Antibody side chains at the surface of a Eubacteriales RNA-binding protein

The binder, an antibody Fv, covers a patch of strands, adjoining loops and a short C-terminal helix on an RNA-binding protein from Eubacteriales. This surface mixes hydrophobic side chains with acidic residues and lysines. All structures and binding effects here are inferred by computation, not observed.

Target sequence: MCESNAYLKDGDNEVMLMESVDTIEPYENGLKLMDSFGKQMFIKAKIKNMTLLNHRIILEKLPLDNL

Starting design: VH: EVQLVESGGGLIQPGGSLRLSCSASEFTLSSYGMTWVRQAPGKGLEWVSIIFKRGSTEYADSVKGRFSISRDDSRNTLYLQMNSLRAEDTAVYYCARVAISVPGILDSVSFDIWGQGTMVTVSS VL: QSALTQPPSASGSPGQSVTISCTGTRSDYEDEKEISWYQQHPGKAPKLIISENSKRPSGVPARFSGSKSGNRASLTVSGLQTEDEADYYCSSGDVYIDDYVFGTGTKVTVL

Predicted structure:
């Protein structure tokens, strides 16, 4: 019911990365996401914003030059 | 010509350690990401580790905590330190140069230059 | 998590075409991933033959072509020659998602 989905956004483009996100935690130089089924994903991104009433977590790519 | 040459493979007992080297010719290794890929006898390709241009590293789950990728810019050489070796680590180890494509929302990775490989055998 | 499935083998006679599939997990971001293809002759290192789904590196013959639609990529070898007998691997990975994978591999035999 109160499930939020994570998206990667770059300008006007976005793509869904994970449905039903359970946890997000800092991990190395990015984030570790886990859904309600225990599936995990590591991504070199930061949280841009969260609109929780709309069930959206928006991530933004870390600059390539920082890697 | 642009070239990668691996060395340092050999026979080692389980629990042992080994360091692989990958020397680059005719390109500056620190200007690119670099990767290690392995292939067990008769099996497919398995990604092992990557080091990006500015030094960020990633590891496959199967080697995380045991293997360490690094490079020495003054020697133009990539390394793979392999500790706590197991029989399942037996493989030919290739180094390869990372090419990154930037169009689109995801920046894709491919491996455009490969070395000839060096064989690591982990056996008692 | 990510897996790229290929048929274990494919075959054709000289001059014919062979198409190899590479199927990933169905998801929105999998559709955005780009596929590369590698050729490996016995006892040799892999060689990149297709990147960015369809781009041929310099020196790769035009008879090699690639495409991708959704989570399914294809490599076609047209005008098959005996030297095309090799193992072929698809691969995907990107800078931001920690997900570098090779396909299961396809042995191409020229009859």

Numbering is sequential along each chain, not by an antibody scheme. At the start, CDR-H2 meets the target's tail at D65 and L67 and its loops at N29 and K44, while CDR-H3 lies over target L8, K9 and D10. CDR-L1 covers target V15 to L17, and CDR-L3 runs beside target F42 to K44. Each round modifies the running best.

Round 1 is heavy-chain E58R, and the predicted call is worse. The CDR-H2 glutamate forms a salt bridge with target K44, although it also sits near the like-charged target E28. Arginine gives up that bridge and leans on target F42, and light-chain V95 loses its backbone hydrogen bond to K44. Pairing with the lysine seems to matter more than relieving repulsion from E28.

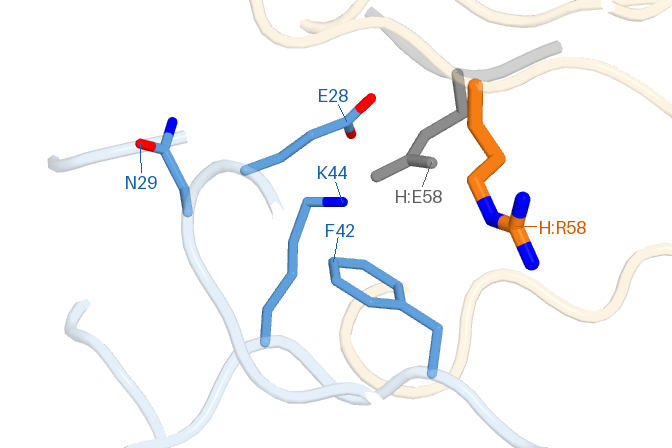
Heavy-chain E58R with target E28, N29, F42 and K44, showing the old side chain in gray, the new one in orange and target residues in blue. Only one of the repeated predictions is pictured each time, with dashes for its possible hydrogen bonds; a bond that most other predictions lack is treated as absent in the text.

With heavy-chain I100N+G104E installed in round 2, the design is expected to prove a far inferior binder. In CDR-H3, position 100 has no stable contact before or after, while position 104 goes from grazing target D10 and K61 to a backbone hydrogen bond with K61. Heavy-chain D107 loses its salt bridge to K61, and light-chain V95 leaves target L64. Replacing a flexible glycine may distort the loop, but neither swap is tested alone.

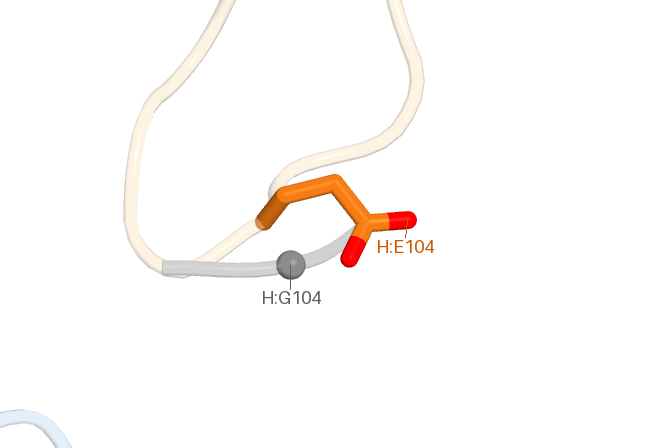
Heavy-chain G104E, with no target residue near enough to draw.

Round 3 enters heavy-chain I100Q + light-chain Y29N; relative to the running best, predicted binding deteriorates sharply. The CDR-L1 tyrosine rests against target V15, L17 and M41, whereas the isoleucine has no lasting contact. The variant cannot be placed reliably on the target, so its contacts are unknown. A small polar asparagine would plausibly cover that hydrophobic patch poorly, though the heavy-chain swap may contribute.

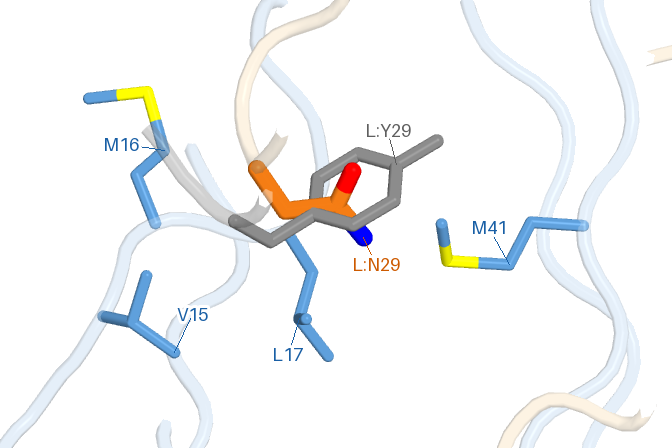
Light-chain Y29N with target V15, M16, L17 and M41.

The heavy-chain S56N + light-chain Y96D variant of round 4, modelled with the target, is seemingly a much weaker binder. The serine hydrogen-bonds to target N29 and touches L67. The CDR-L3 tyrosine pairs its backbone with that of target K44 and lies against K44 and K61. No dependable arrangement emerges for the variant. Aspartate complements lysine in charge but lacks a ring to cover its long hydrocarbon stem, which may be part of the pair's cost.

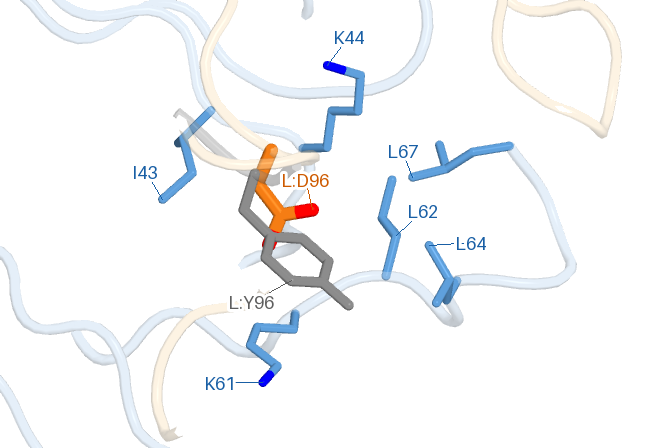
Light-chain Y96D, overlaid on the earlier design's pose, with target I43, K44, K61, L62, L64 and L67.

For heavy-chain T57K in round 5, the computed call is no real difference. This CDR-H2 threonine has no persistent target contact, and lysine only brushes target N29. The added charge apparently finds no useful partner, and the swap is not kept.

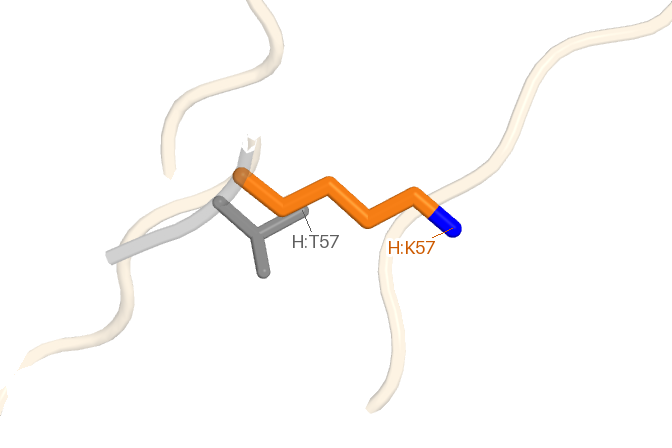
Heavy-chain T57K, with no target residue within drawing range.

With light-chain V95E in place, the round 6 design is predicted to be an inferior binder. The CDR-L3 position keeps its backbone hydrogen bond to target K44 but stops packing against L64. Heavy-chain R54 also loses its packing with target L67, and heavy-chain D107 its salt bridge to target K61. A carboxylate is probably a poor neighbour for these leucines.

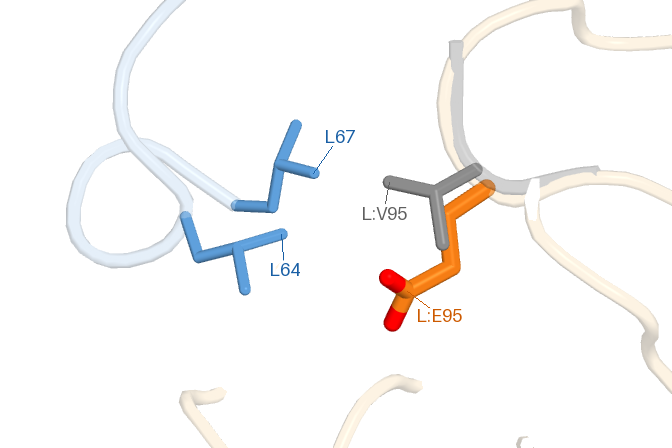
Light-chain V95E with target L64 and L67.

Round 7 brings heavy-chain E58D+P103S; relative to the running best, still the starting design, predicted binding improves. The shorter aspartate retains the salt bridge with target K44 and stays near E28. Position 103 in CDR-H3 holds no steady contact as either residue. Heavy-chain R54 shifts its packing from target D65 to N66, and the bridge from heavy-chain D107 to target K61 disappears, suggesting that it is dispensable. The contacts do not clearly explain the gain or assign it to either swap. Both are carried forward.

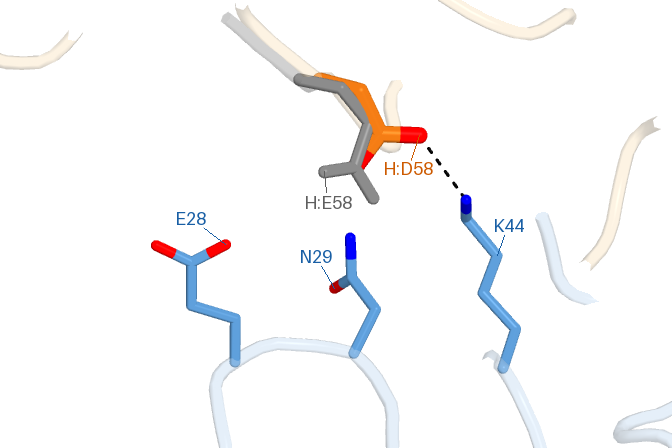
Heavy-chain E58D with target E28, N29 and K44.

Modelled in complex, the light-chain D28N variant of round 8 appears to be a stronger binder. Both residues rest on target M16, and neighbouring light-chain Y29 loses its contact with target V15. Asparagine has nearly the shape of aspartate without the charge, so the gain may reflect less repulsion from nearby target E19, or a smaller cost of shedding water against methionine. The swap joins the running best.

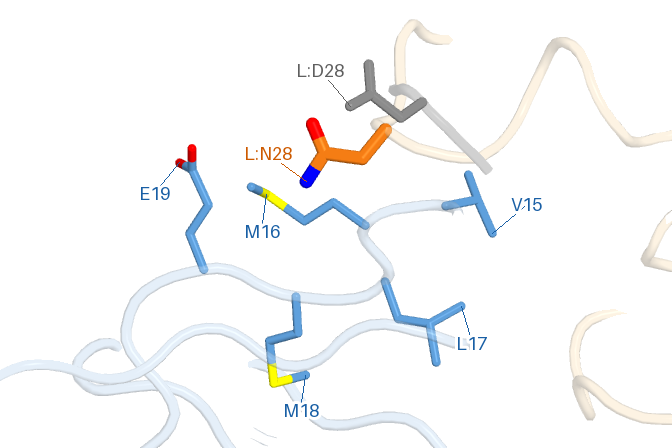
Light-chain D28N with target V15, M16, L17, M18 and E19.

Round 9 is light-chain I97E, and the predicted call is far worse. The CDR-L3 isoleucine sits against target I43. Glutamate loses that contact and makes a backbone hydrogen bond to target K44, while light-chain Y96 picks up contact with I43. These additions probably cannot repay the cost of putting a charge beside a hydrophobic strand surface.

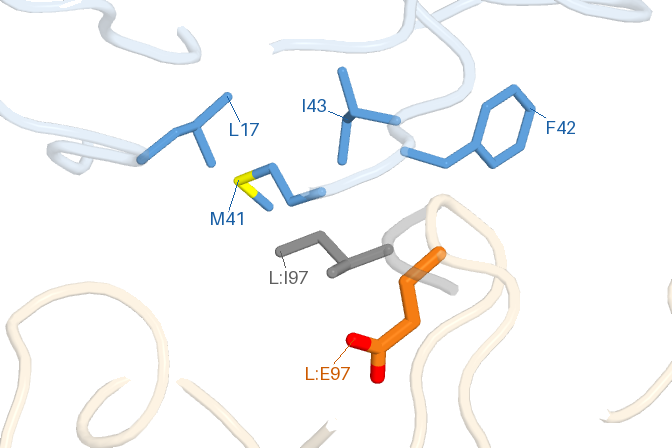
Light-chain I97E with target L17, M41, F42 and I43.

With light-chain Y29K+I97Y installed in round 10, the binder is expected to prove greatly inferior. Position 29 trades packing against target L17 and M41 for glancing contact with V15, M16 and M41. The new tyrosine at 97 reaches target L17, M41 and I43, yet this coverage does not rescue the pair. As in round 3, losing the ring at 29 is a plausible cause, but its effect is not isolated.

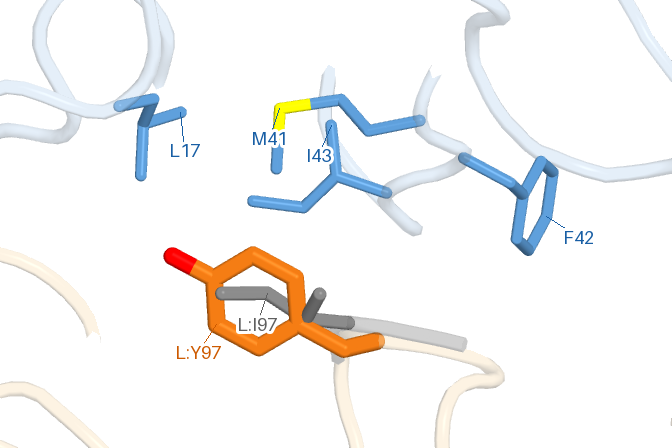
Light-chain I97Y with target L17, M41, F42 and I43.

Round 11 enters heavy-chain T57R + light-chain D98K; against the running best, computed binding improves. Arginine just reaches target E28, where threonine has no regular partner. In CDR-L3, the aspartate by now only skims target F42, and lysine restores the backbone pairing with F42 seen at the start. Heavy-chain K64, in the framework, gains a hydrogen bond to target Y27. A more positive surface may suit the acidic loop around E28, although neither swap can be credited alone. Both are kept.

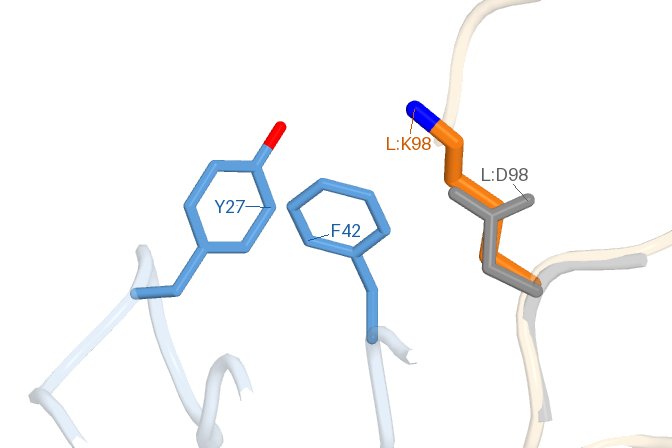
Light-chain D98K with target Y27 and F42.

The heavy-chain K53S+R54N variant of round 12 looks, as modelled, like a far weaker binder. The arginine lies along target N66 and L67 and hydrogen-bonds to the backbones of D65 and L67; asparagine merely grazes this tail. Position 53 exchanges a faint touch on L67 for a hydrogen bond to the N66 backbone. Heavy-chain S56 loses target N29 and L67, and heavy-chain F52 loses target K44. CDR-H3 and CDR-L3 gain contacts with the tail's leucines, suggesting that the tail settles elsewhere as CDR-H2 loosens its hold.

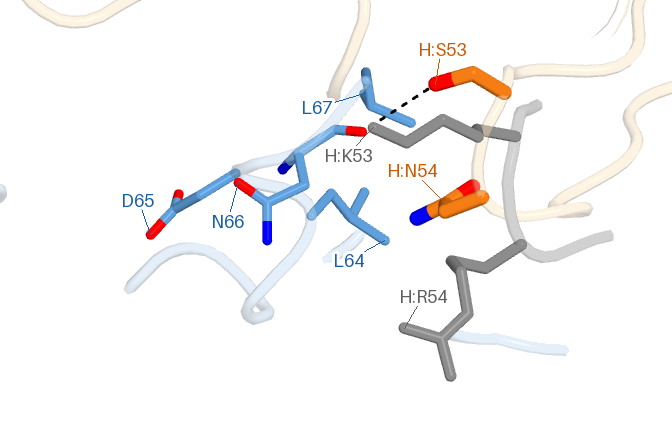
Heavy-chain K53S+R54N with target L64, D65, N66 and L67.

For light-chain E32G in round 13, the computed call is worse. The CDR-L1 glutamate lies against target V15, presumably through its methylene groups, and glycine has no side chain to do the same. Light-chain Y29 regains contact with V15, apparently without making up the loss. Extra loop flexibility may also contribute.

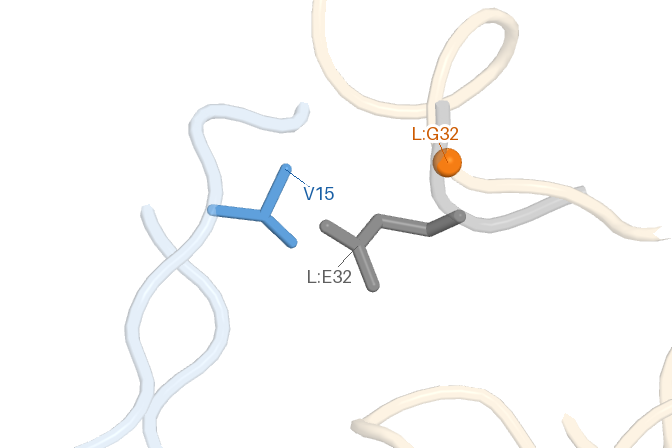
Light-chain E32G with target V15.

Carrying heavy-chain F52S+D58T, the round 14 design is predicted to be a far inferior binder. The phenylalanine's packing against target K44 and L67 gives way to a serine hydrogen bond with D65, and threonine loses the salt bridge to K44. Heavy-chain R54 lets go of L67, and heavy-chain S56 loses its bond to target N29, although heavy-chain K53 and I100 gain contacts on the tail. Removing both a ring and an acid from around K44 probably undermines CDR-H2, in unknown proportions.

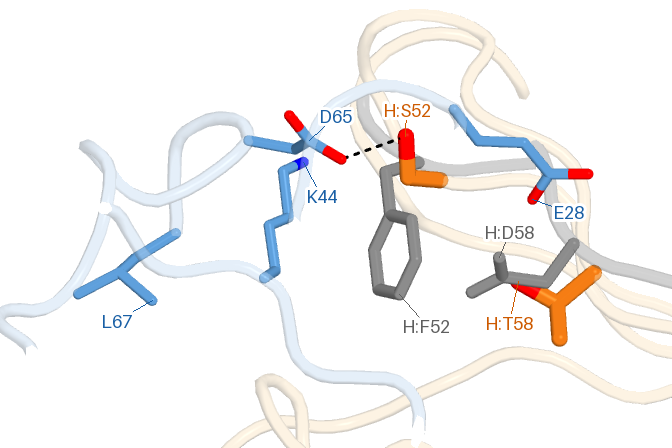
Heavy-chain F52S+D58T with target E28, K44, D65 and L67.

Round 15 brings light-chain Y96L; relative to the running best, predicted binding deteriorates greatly. Leucine preserves the backbone pairing with target K44 and the contact with K61, and adds I43, so local contacts do not explain the drop. Nearby, light-chain K98 trades its backbone bond with target F42 for packing there and a salt bridge to E28. Heavy-chain F52 loses target K44, and heavy-chain K64 loses target Y27. The tyrosine may help keep the wider interface aligned.

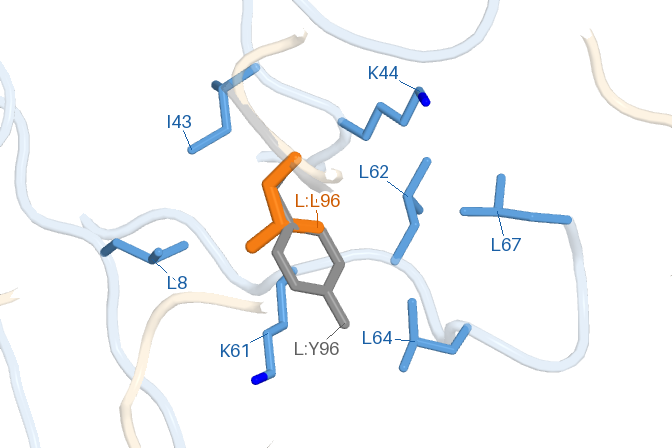
Light-chain Y96L with target L8, I43, K44, K61, L62, L64 and L67.

Modelled with the target, the heavy-chain V102I + light-chain N28F variant of round 16 seems about the same as a binder. Isoleucine turns a marginal CDR-H3 contact with target L64 into packing, and phenylalanine extends from target M16 to M18 and E19. The broader coverage brings no evident gain, unless the swaps offset each other, and neither is kept.

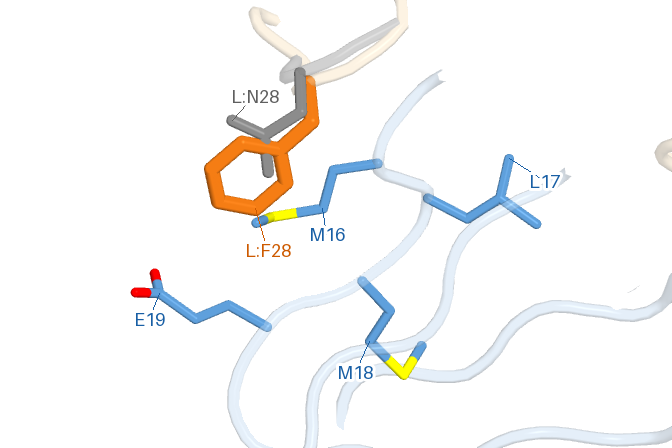
Light-chain N28F with target M16, L17, M18 and E19.

The best design overall comes from round 11 and carries heavy-chain T57R+E58D+P103S and light-chain D28N+D98K. It is predicted to bind far better than the start, with a confidently modelled interface.

Final design: VH: EVQLVESGGGLIQPGGSLRLSCSASEFTLSSYGMTWVRQAPGKGLEWVSIIFKRGSRDYADSVKGRFSISRDDSRNTLYLQMNSLRAEDTAVYYCARVAISVSGILDSVSFDIWGQGTMVTVSS VL: QSALTQPPSASGSPGQSVTISCTGTRSNYEDEKEISWYQQHPGKAPKLIISENSKRPSGVPARFSGSKSGNRASLTVSGLQTEDEADYYCSSGDVYIKDYVFGTGTKVTVL

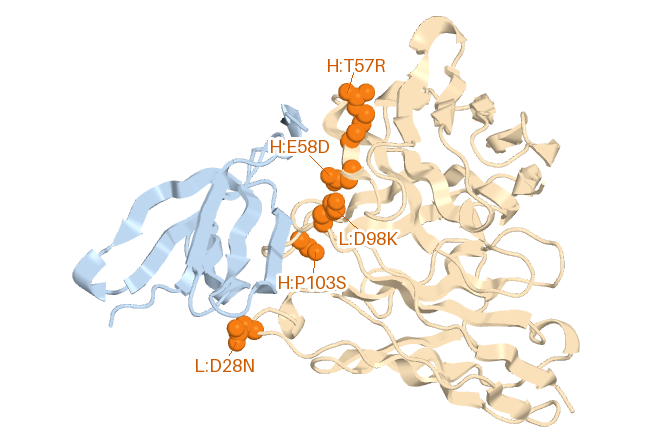
The whole final complex, with the target in pale blue, the binder in pale orange and side chains that differ from the start as orange spheres.

The predictions favor a binder whose CDR-L3 pairs with the target backbone at F42 and K44 and covers the hydrophobic surface nearby. Single swaps support nonpolar side chains at light-chain 95 and 97, facing target L64 and I43, and tyrosine over leucine at light-chain 96. They also support neutral asparagine over aspartate at light-chain 28, and a side chain at light-chain 32 that reaches target V15. Heavy-chain 58 does best as an acid paired with target K44.

With less certainty, because the swaps come in pairs, the predictions favor aromatic rings at light-chain 29 and heavy-chain 52, arginine at heavy-chain 54 along the target's tail, and basic residues at heavy-chain 57 and light-chain 98 together. Heavy-chain I105 covers target L8, K9, D10 and V15, and heavy-chain K64 bridges to target E28, but neither is varied. The predictions argue against putting acids on the hydrophobic contacts, reversing the charge opposite K44, or trading large packing side chains for small polar ones, even when a new hydrogen bond appears.